The target was a peptidylprolyl isomerase from Diacronema lutheri, possibly a single domain of it, and the starting design was a nanobody (VHH). Every structure and binding effect described here was a computational prediction, and none was measured.

Target: MGEDTAAAAPAAEPPGGGVTHEIVRPGNGVTRPRVGSLVTVHYVGTLRSSGKTFDTSRTAGKKPISFRIGEDQVIRGCEIGVLRMSLGERALLTIPSRLGYGDAGGGGGIVPPNADLVFDVELLEIEGRSVAAIGRYEAEVRKWATTKLDAFDADDKFRAKRLREHGTRDGYAAFLDAKVREKLSAVPMHKVGGA

Starting design: QVQLQESGGGLVQAGGSLRLSCAASGTIFHFRLMGWYRQAPGKERELVAGITIRGRTKYADSVKGRFTISRDNAKNTVYLQMNSLKPEDTAVYYCAVETLLADDDDDDNAYWGQGTQVTVSS

Modelled complex:
Amino acid sequence: MGEDTAAAAPAAEPPGGGVTHEIVRPGNGVTRPRVGSLVTVHYVGTLRSSGKTFDTSRTAGKKPISFRIGEDQVIRGCEIGVLRMSLGERALLTIPSRLGYGDAGGGGGIVPPNADLVFDVELLEIEGRSVAAIGRYEAEVRKWATTKLDAFDADDKFRAKRLREHGTRDGYAAFLDAKVREKLSAVPMHKVGGA
Amino acid sequence: QVQLQESGGGLVQAGGSLRLSCAASGTIFHFRLMGWYRQAPGKERELVAGITIRGRTKYADSVKGRFTISRDNAKNTVYLQMNSLKPEDTAVYYCAVETLLADDDDDDNAYWGQGTQVTVSS
């Protein structure tokens, strides 16, 4: 169902849910999380007013964090921002206090009441798949397409069939390119922690 | 580097009430769940009640309607109000904070308190 999403927007909700998004390093542009996705990130959280870091996963000895979007495990602004990212992206999220720690503040007073925040977030994994794992998968998919073109060039029956279906070698190659893009856009939603 | 200190356990008669508190030392900015587990003799540890950083609550079916979890964000303290207590609620109650650390080798990414005994006499 996934109806726990914070995307239930009232008419007053600004574009981007009130979170300003600035890309530091683009992701792959095709693999994106949804509400319900398990994501793994590195982050640096700073107070917007002073630039002072209040929390980070990047100091020596610390690990990235994982959370399921829509389960209220992080501040709302981080959920909104991460939903707009693609795998491998690093972005600065400027988060108004109402989507952060609000009037109460956080961390026993380290984040004061009504503080706007900036989070430098790097999206490392979606459902257990990293940039490296996607890179290996991408190489496999491109090898698959190369194998099909090699078969076209080497097998008269295979070639005849594909010429009927696609017209020319270039037509078949364009079809394979489209299939590569389709396969690379898929994120398995049902296979958690997936190899 | 988070330490958890429980308080509020003890002996109470059936039908009575107790309020458990769990104070966290150190700073906590995010977590999967903060709350209580309990373990009766000879039984496995089970989740009783938990609350997320944004206030979403979870309860074991056996305590719904009787127990209420709440959190004081300013003090990093979580409370469990236990009403209409029954002898089967007798257990050691452990405060826990389940972290958001990435799972690379095991699922044991939580801070635990030492536990507080709750005994409900019939």
């Amino acid at each position: 169902m996934g109806e726990d999403t914070a995307a239930a927007a009232p008419a007053a909700e600004p574009p981007g849910g009130g979170v300003t998004h600035e890309i530091v390093r683009p992701g792959n542009g095709v693999t994106r999380p949804r509400v319900g996705s398990l994501v793994t990130v590195h982050y640096v959280g700073t107070l917007r007013s002073s630039g002072k870091t209040f929390d980070t996963s990047r100091t020596a000895g610390k690990k990235p964090i994982s959370f399921r979007i829509g389960e209220d495990q992080v501040i709302r602004g981080c959920e909104i921002g991460v939903l707009r990212m693609s795998l491998g992206e690093r972005a600065l999220l400027t988060i108004p206090s109402r989507l952060g720690y609000g009037d109460a503040g956080g961390g026993g007073g380290i984040v004061p009441p009504n503080a706007d925040l900036v989070f430098d977030v790097e999206l490392l994994e979606i459902e257990g798949r990293s940039v490296a794992a996607i890179g290996r998968y991408e190489a496999e998919v491109r090898k698959w397409a190369t194998t099909k073109l090699d078969a076209f060039d080497a097998d008269d029956k295979f070639r005849a069939k594909r010429l009927r279906e696609h017209g020319t070698r270039d037509g078949y190659a364009a079809f394979l390119d489209a299939k590569v893009r389709e396969k690379l856009s898929a994120v398995p939603m049902h296979k958690v922690g997936g190899a | 580097q988070v330490q958890l200190q429980e308080s509020g356990g003890g002996l109470v008669q059936a039908g009575g009430s107790l309020r458990l508190s769990c104070a966290a030392s150190g700073t906590i900015f995010h977590f999967r769940l903060m709350g209580w587990y309990r373990q009766a003799p000879g039984k496995e540890r089970e989740l009783v009640a938990g609350i997320t950083i944004r206030g979403r609550t979870k309860y074991a079916d056996s305590v719904k309607g009787r127990f209420t979890i709440s959190r004081d964000n300013a003090k990093n303290t979580v409370y469990l109000q236990m009403n209409s207590l029954k002898p089967e609620d007798t257990a050691v109650y452990y405060c826990a904070v389940e972290t958001l650390l990435a799972d690379d080798d095991d699922d044991d990414n939580a801070y635990w308190g030492q536990g507080t005994q709750v005994t409900v006499s019939s």

With each chain numbered sequentially, the binder sat as follows. In CDR1, T27 touched target I110, F29 nestled among target F54, D55, Y101, G107, I110 and V111, H30 hydrogen-bonded to target Y43 and D55, and R32 reached the backbone of target S66. CDR2 covered the target's G70–V74 loop, where R54 and R56 formed salt bridges with D72, and R54 also paired with target E79. In CDR3, L100 and A102 made backbone hydrogen bonds with target S66 and P64. This design was the first running best.

## Variant 1: I53L and R56P

Per the model, I53L with R56P probably lowered affinity. In CDR2, L53 kept its hold on target Q73 and V74, adding contact with I75 and a backbone bond to D72. P56 still touched target D72 but lost arginine's salt bridge and its hydrogen bond to the G70 backbone, which plausibly outweighed those gains.

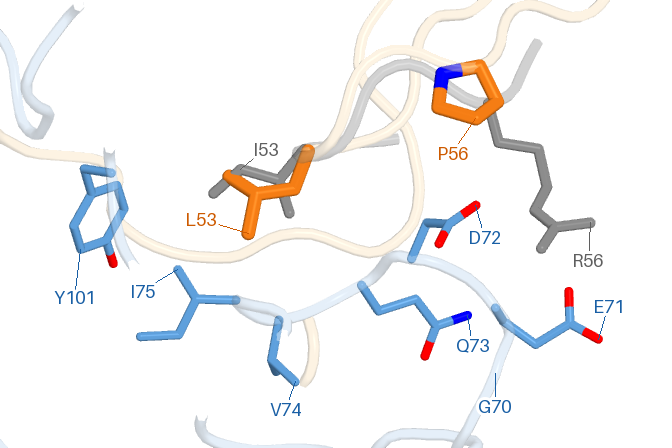
I53L and R56P near target G70–I75 and Y101, with old side chains gray, new ones orange and target residues blue. The close-ups each come from a single predicted structure, whose polar contacts are dashed; only those that persist from model to model count as bonds in the text.

## Variant 2: T52Q and R54I

Carrying T52Q and R54I, the binder was predicted to fall far short of the running best, and it could not be placed reliably. T52 had hydrogen-bonded to the backbone of target D72, while R54 had paired with target D72 and E79. Isoleucine cannot form salt bridges and glutamine may have been too long, so either could have been responsible.

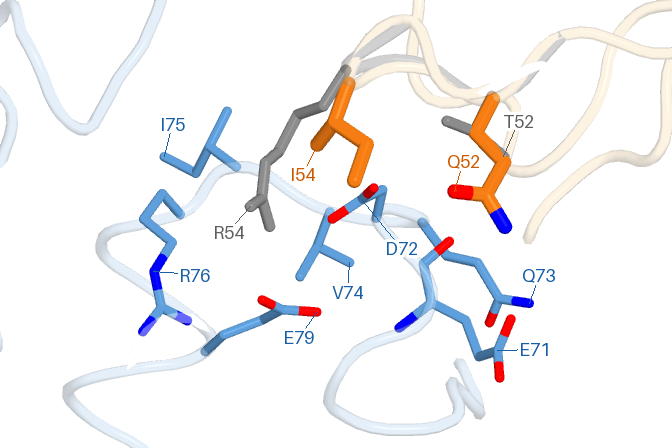
T52Q and R54I, laid onto the earlier design's pose, near target D72, R76 and E79.

## Variant 3: H30L and R56H

The H30L, R56H variant was compared with the running best, and its predicted binding was judged worse. The pose shifted. L30 lay against target Y101 and F119 and bonded to D55 through its backbone, but lacked histidine's side-chain bonds to Y43 and D55. H56 only grazed target D72. Lost polar contacts in either loop may explain the decline.

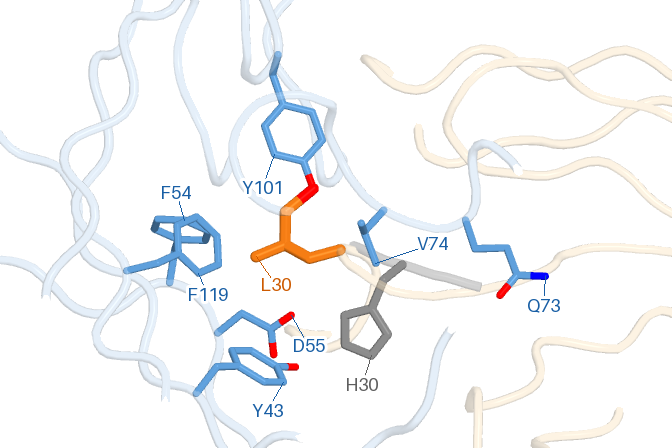
H30L near target Y43, D55, Y101 and F119.

## Variant 4: T52Y and A102T

With T52Y and A102T, the binder likely ranked far below the running best. No dependable pose emerged. Tyrosine may have crowded target D72, against which the small T52 had rested. A102 had bonded to target P64 through its backbone, which threonine could in principle also do, though its branched side chain might have interfered.

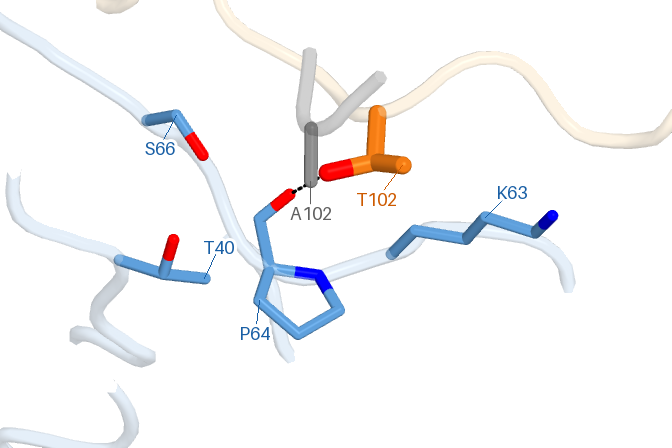
A102T near target K63, P64 and S66.

## Variant 5: F29Y and R56Y

There was reason to expect that F29Y with R56Y made binding much weaker. The model settled on no clear arrangement. Y29 brought a hydroxyl to a position with largely nonpolar target neighbours, and Y56 removed a charge that had complemented target D72. Their effects could not be separated.

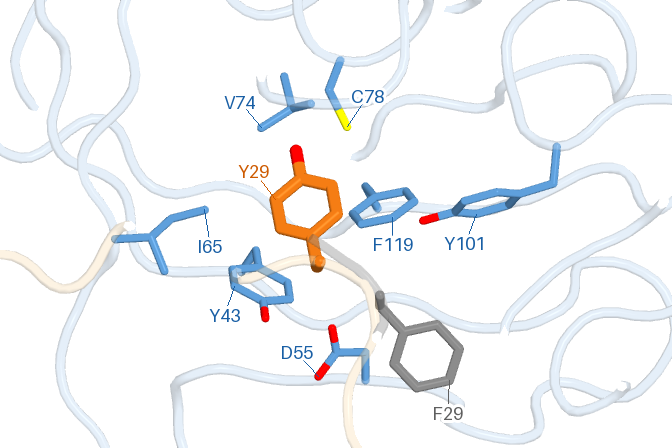
F29Y near target Y43, D55, V74, Y101 and F119.

## Variant 6: T52S and I53S

Per the model, T52S with I53S probably reduced affinity, and the binder's placement became uncertain. Serine retained a hydroxyl at position 52, but both substitutions removed nonpolar surface that had rested against target D72, Q73 and V74. CDR2 may have fitted that loop too loosely as a result.

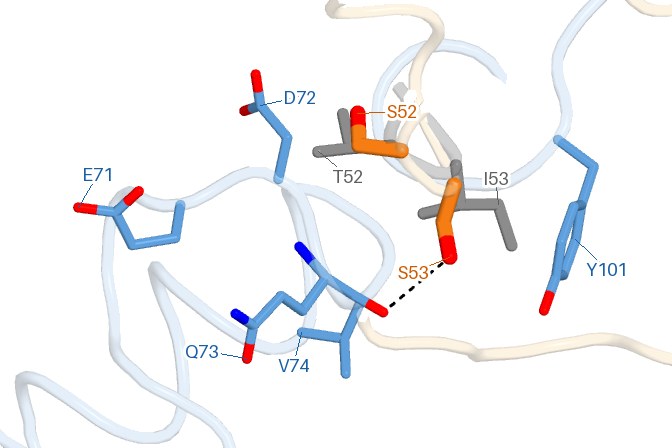
T52S and I53S near target D72, Q73 and V74.

## Variant 7: D104E and D108E

Carrying D104E and D108E, the binder roughly matched the running best in predicted binding. Neither CDR3 position touched the target consistently before or after, and both stayed acidic. Binder D106 gained a salt bridge with target K63, without evident benefit. The starting design remained the running best.

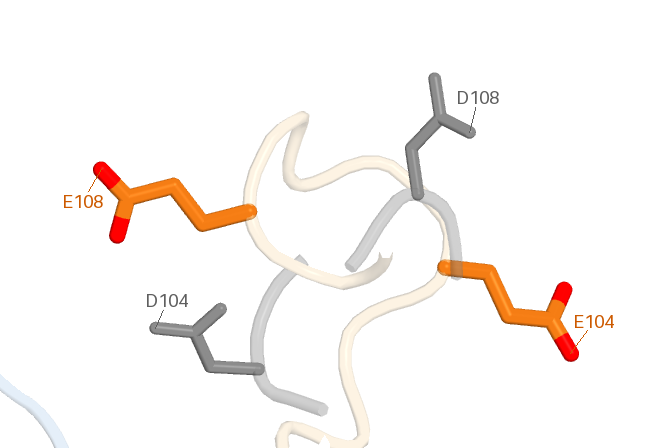
D104E and D108E, with the old binder laid onto the new pose and no target residue close enough to draw.

## Variant 8: F29K and R54Y

The F29K, R54Y variant was judged worse than the running best in predicted binding. It adopted a different pose, in which K29 had no lasting contact and Y54 met another target surface, including V30, E138 and L184. Putting a charge in a nonpolar site while removing the salt bridges to target D72 and E79 presumably undermined the original fit.

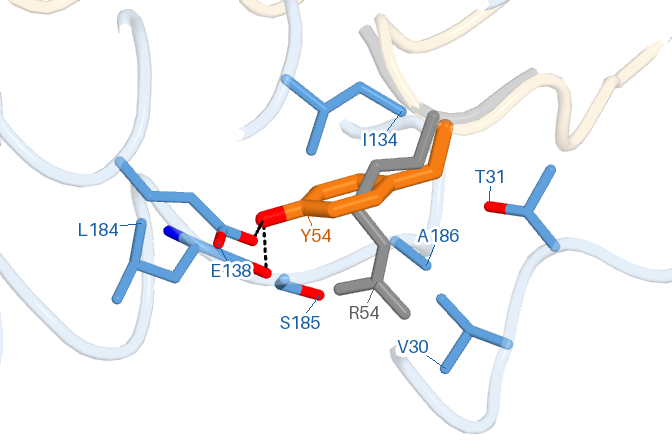
R54Y near target V30, T31, E138 and L184, with the old binder laid onto the new pose.

## Variant 9: R56H and L101F

With R56H and L101F, the binder likely ranked below the running best. H56 hydrogen-bonded to target D72 but lost the salt bridge and the bond to the G70 backbone. In CDR3, F101 merely brushed target K63–I65, as leucine had. The loss of arginine was therefore the likelier cause, though it was not isolated.

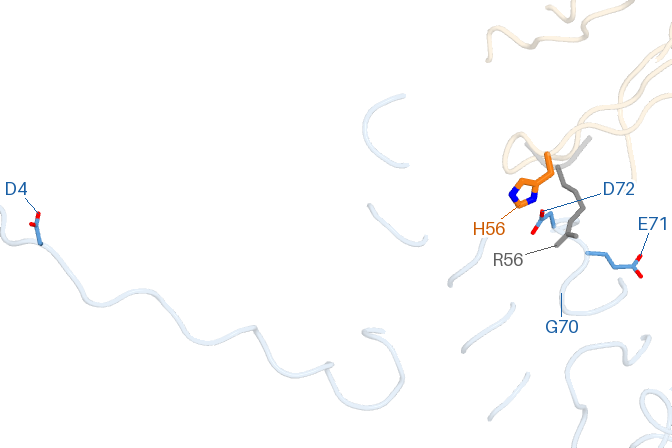
R56H near target G70, E71 and D72.

## Variant 10: R56Y and L100F

There was reason to expect that R56Y with L100F weakened binding greatly. No trustworthy pose was found. L100 had fitted against target I65, F67 and Q73, where a rigid ring may have been too bulky, but tyrosine's inability to form a salt bridge with target D72 could also explain the result.

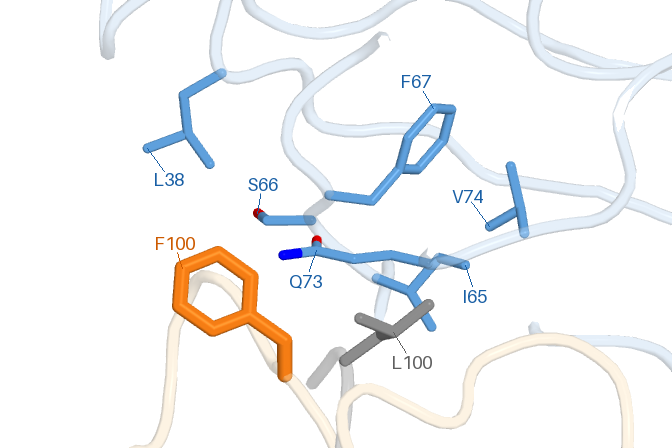
L100F near target I65, S66, F67 and Q73.

## Variant 11: H30R and L101D

Per the model, H30R with L101D probably boosted affinity, and this became the running best. R30 lay against target D55, a suitable neighbour for a positive charge, although histidine's hydrogen bonds were gone. D101 stayed peripheral. CDR1 also rearranged: F29 left target F54 and Y101, I28 took up contact with them, and T27 hydrogen-bonded to target D55. That repacking may have contributed.

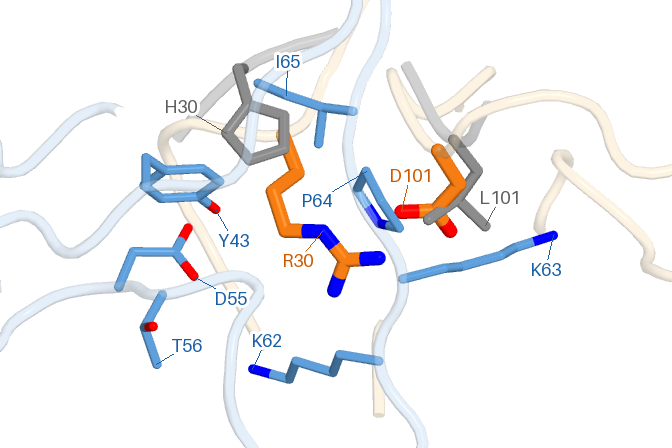
H30R and L101D near target Y43, D55 and K62–I65.

## Variant 12: I28V and I53Y

Carrying I28V and I53Y, the binder was predicted to underperform the new running best. I28 had filled the space among target F54, Y101, G106, G107 and V111, whereas the shorter valine only skimmed G107. Y53 exchanged target Q73 and V74 for I75 while still touching Y101. Binder T27 and F29 also lost their bonds to target D55, suggesting a loosened CDR1.

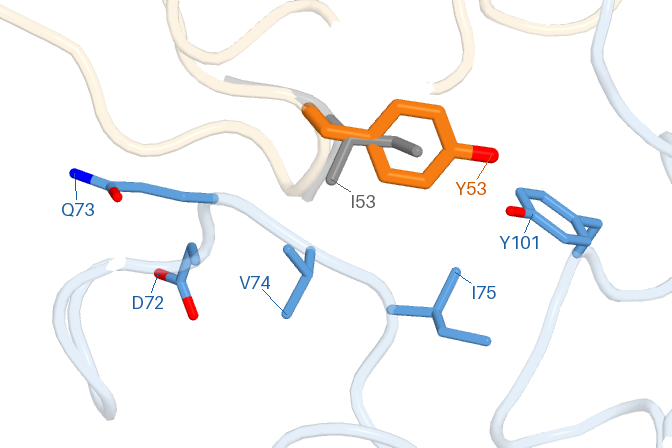
I53Y near target Q73, V74, I75 and Y101.

## Variant 13: F31I and D106P

The F31I, D106P variant was judged better in predicted binding and became the running best. Direct contacts did not explain this: position 31 in CDR1 still only grazed target Q73, and position 106 in CDR3 had no persistent partner. The loops may have settled differently, since binder I28 gained a backbone bond to target D55 and exchanged G106 and V111 for I110.

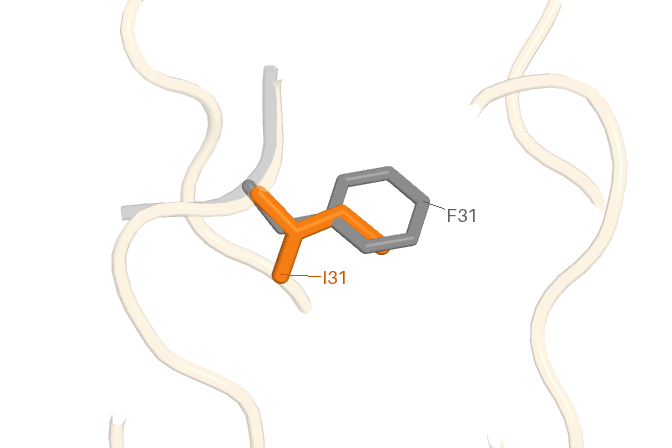
F31I, with no target residue close enough to draw.

## Variant 14: F29L, R30L and R56Y

With F29L, R30L and R56Y, the binder likely ranked far below the running best, and its position was unresolved. By then, F29 sat among target Y43, I65, V74, C78 and F119, and R30 hydrogen-bonded to target Y43 and the T56 and K63 backbones. L29 stayed nonpolar, so losing the bonds of R30 and the salt bridge from R56 to target D72 seemed the likelier explanation.

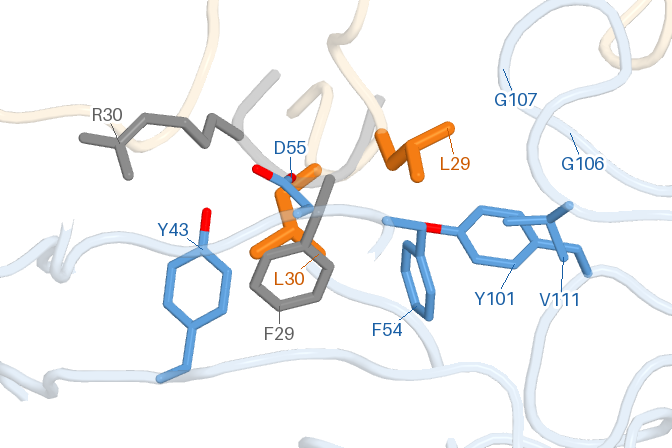
F29L and R30L near target Y43, F54, D55 and Y101.

## Variant 15: F29V, T57A and A110Y

There was reason to expect that F29V, T57A and A110Y together strengthened binding, and all were carried forward. V29 kept contact with target Y43 and F119 and its backbone bond to D55, while releasing I65, V74 and C78. Positions 57 (CDR2) and 110 (CDR3) had no stable target contact before or after. Binder R30 gained contact with target I65, L100 with F67, and R54 a backbone bond with D72. Valine may have allowed closer seating, but its effect was not isolated.

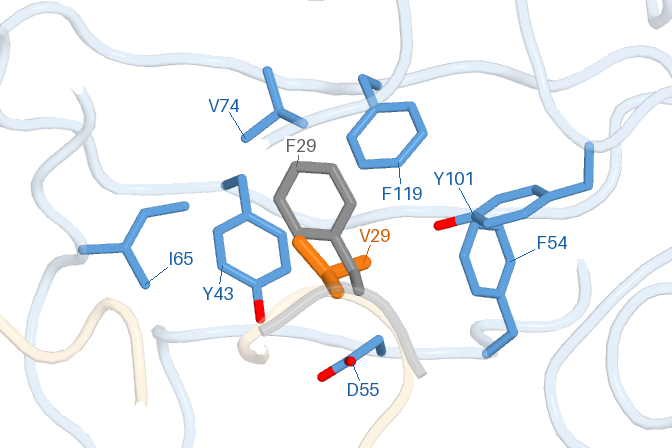
F29V near target Y43, D55, V74 and F119.

## The final design

Variant 15 was the best overall, with a confidently modelled interface and predicted binding far better than the start. It carried F29V, H30R, F31I, T57A, L101D, D106P and A110Y.

Final design: QVQLQESGGGLVQAGGSLRLSCAASGTIVRIRLMGWYRQAPGKERELVAGITIRGRAKYADSVKGRFTISRDNAKNTVYLQMNSLKPEDTAVYYCAVETLDADDDPDDNYYWGQGTQVTVSS

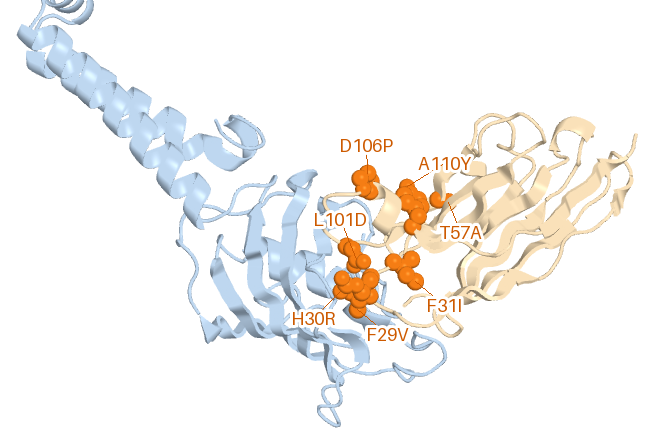
The final complex, with the target pale blue, the binder pale orange and side chains that differ from the start as orange spheres.

## What this target wants

Because substitutions always came in groups, these preferences are inferences. In CDR1, the predictions favored isoleucine at 28 against target F54 and Y101, a nonpolar residue such as valine at 29 against Y43 and F119, and arginine at 30 reaching Y43 and the K63 backbone. Binder T27 bonded to target D55, and R32 to S66 and Q73.

In CDR2, they favored keeping T52 and I53 snug against target D72–V74, with arginines at 54 and 56 pairing with the acidic D72 and, for R54, E79. Every variant that changed one of these positions fared worse in the model.

In CDR3, they favored keeping L100 against target I65 and F67, with L100 and A102 bonding to the S66 and P64 backbone. The final pose also paired binder D103 with target K63, and framework N73 and A74 with the target's G107–G109 backbone.

The predictions argued against removing the CDR2 arginines, shortening I28, placing lysine or tyrosine at 29 or leucine at 30, and adding bulk at 52, 53, 100 or 102. They left the most freedom at peripheral binder positions 31, 57, 101, 104, 106, 108 and 110.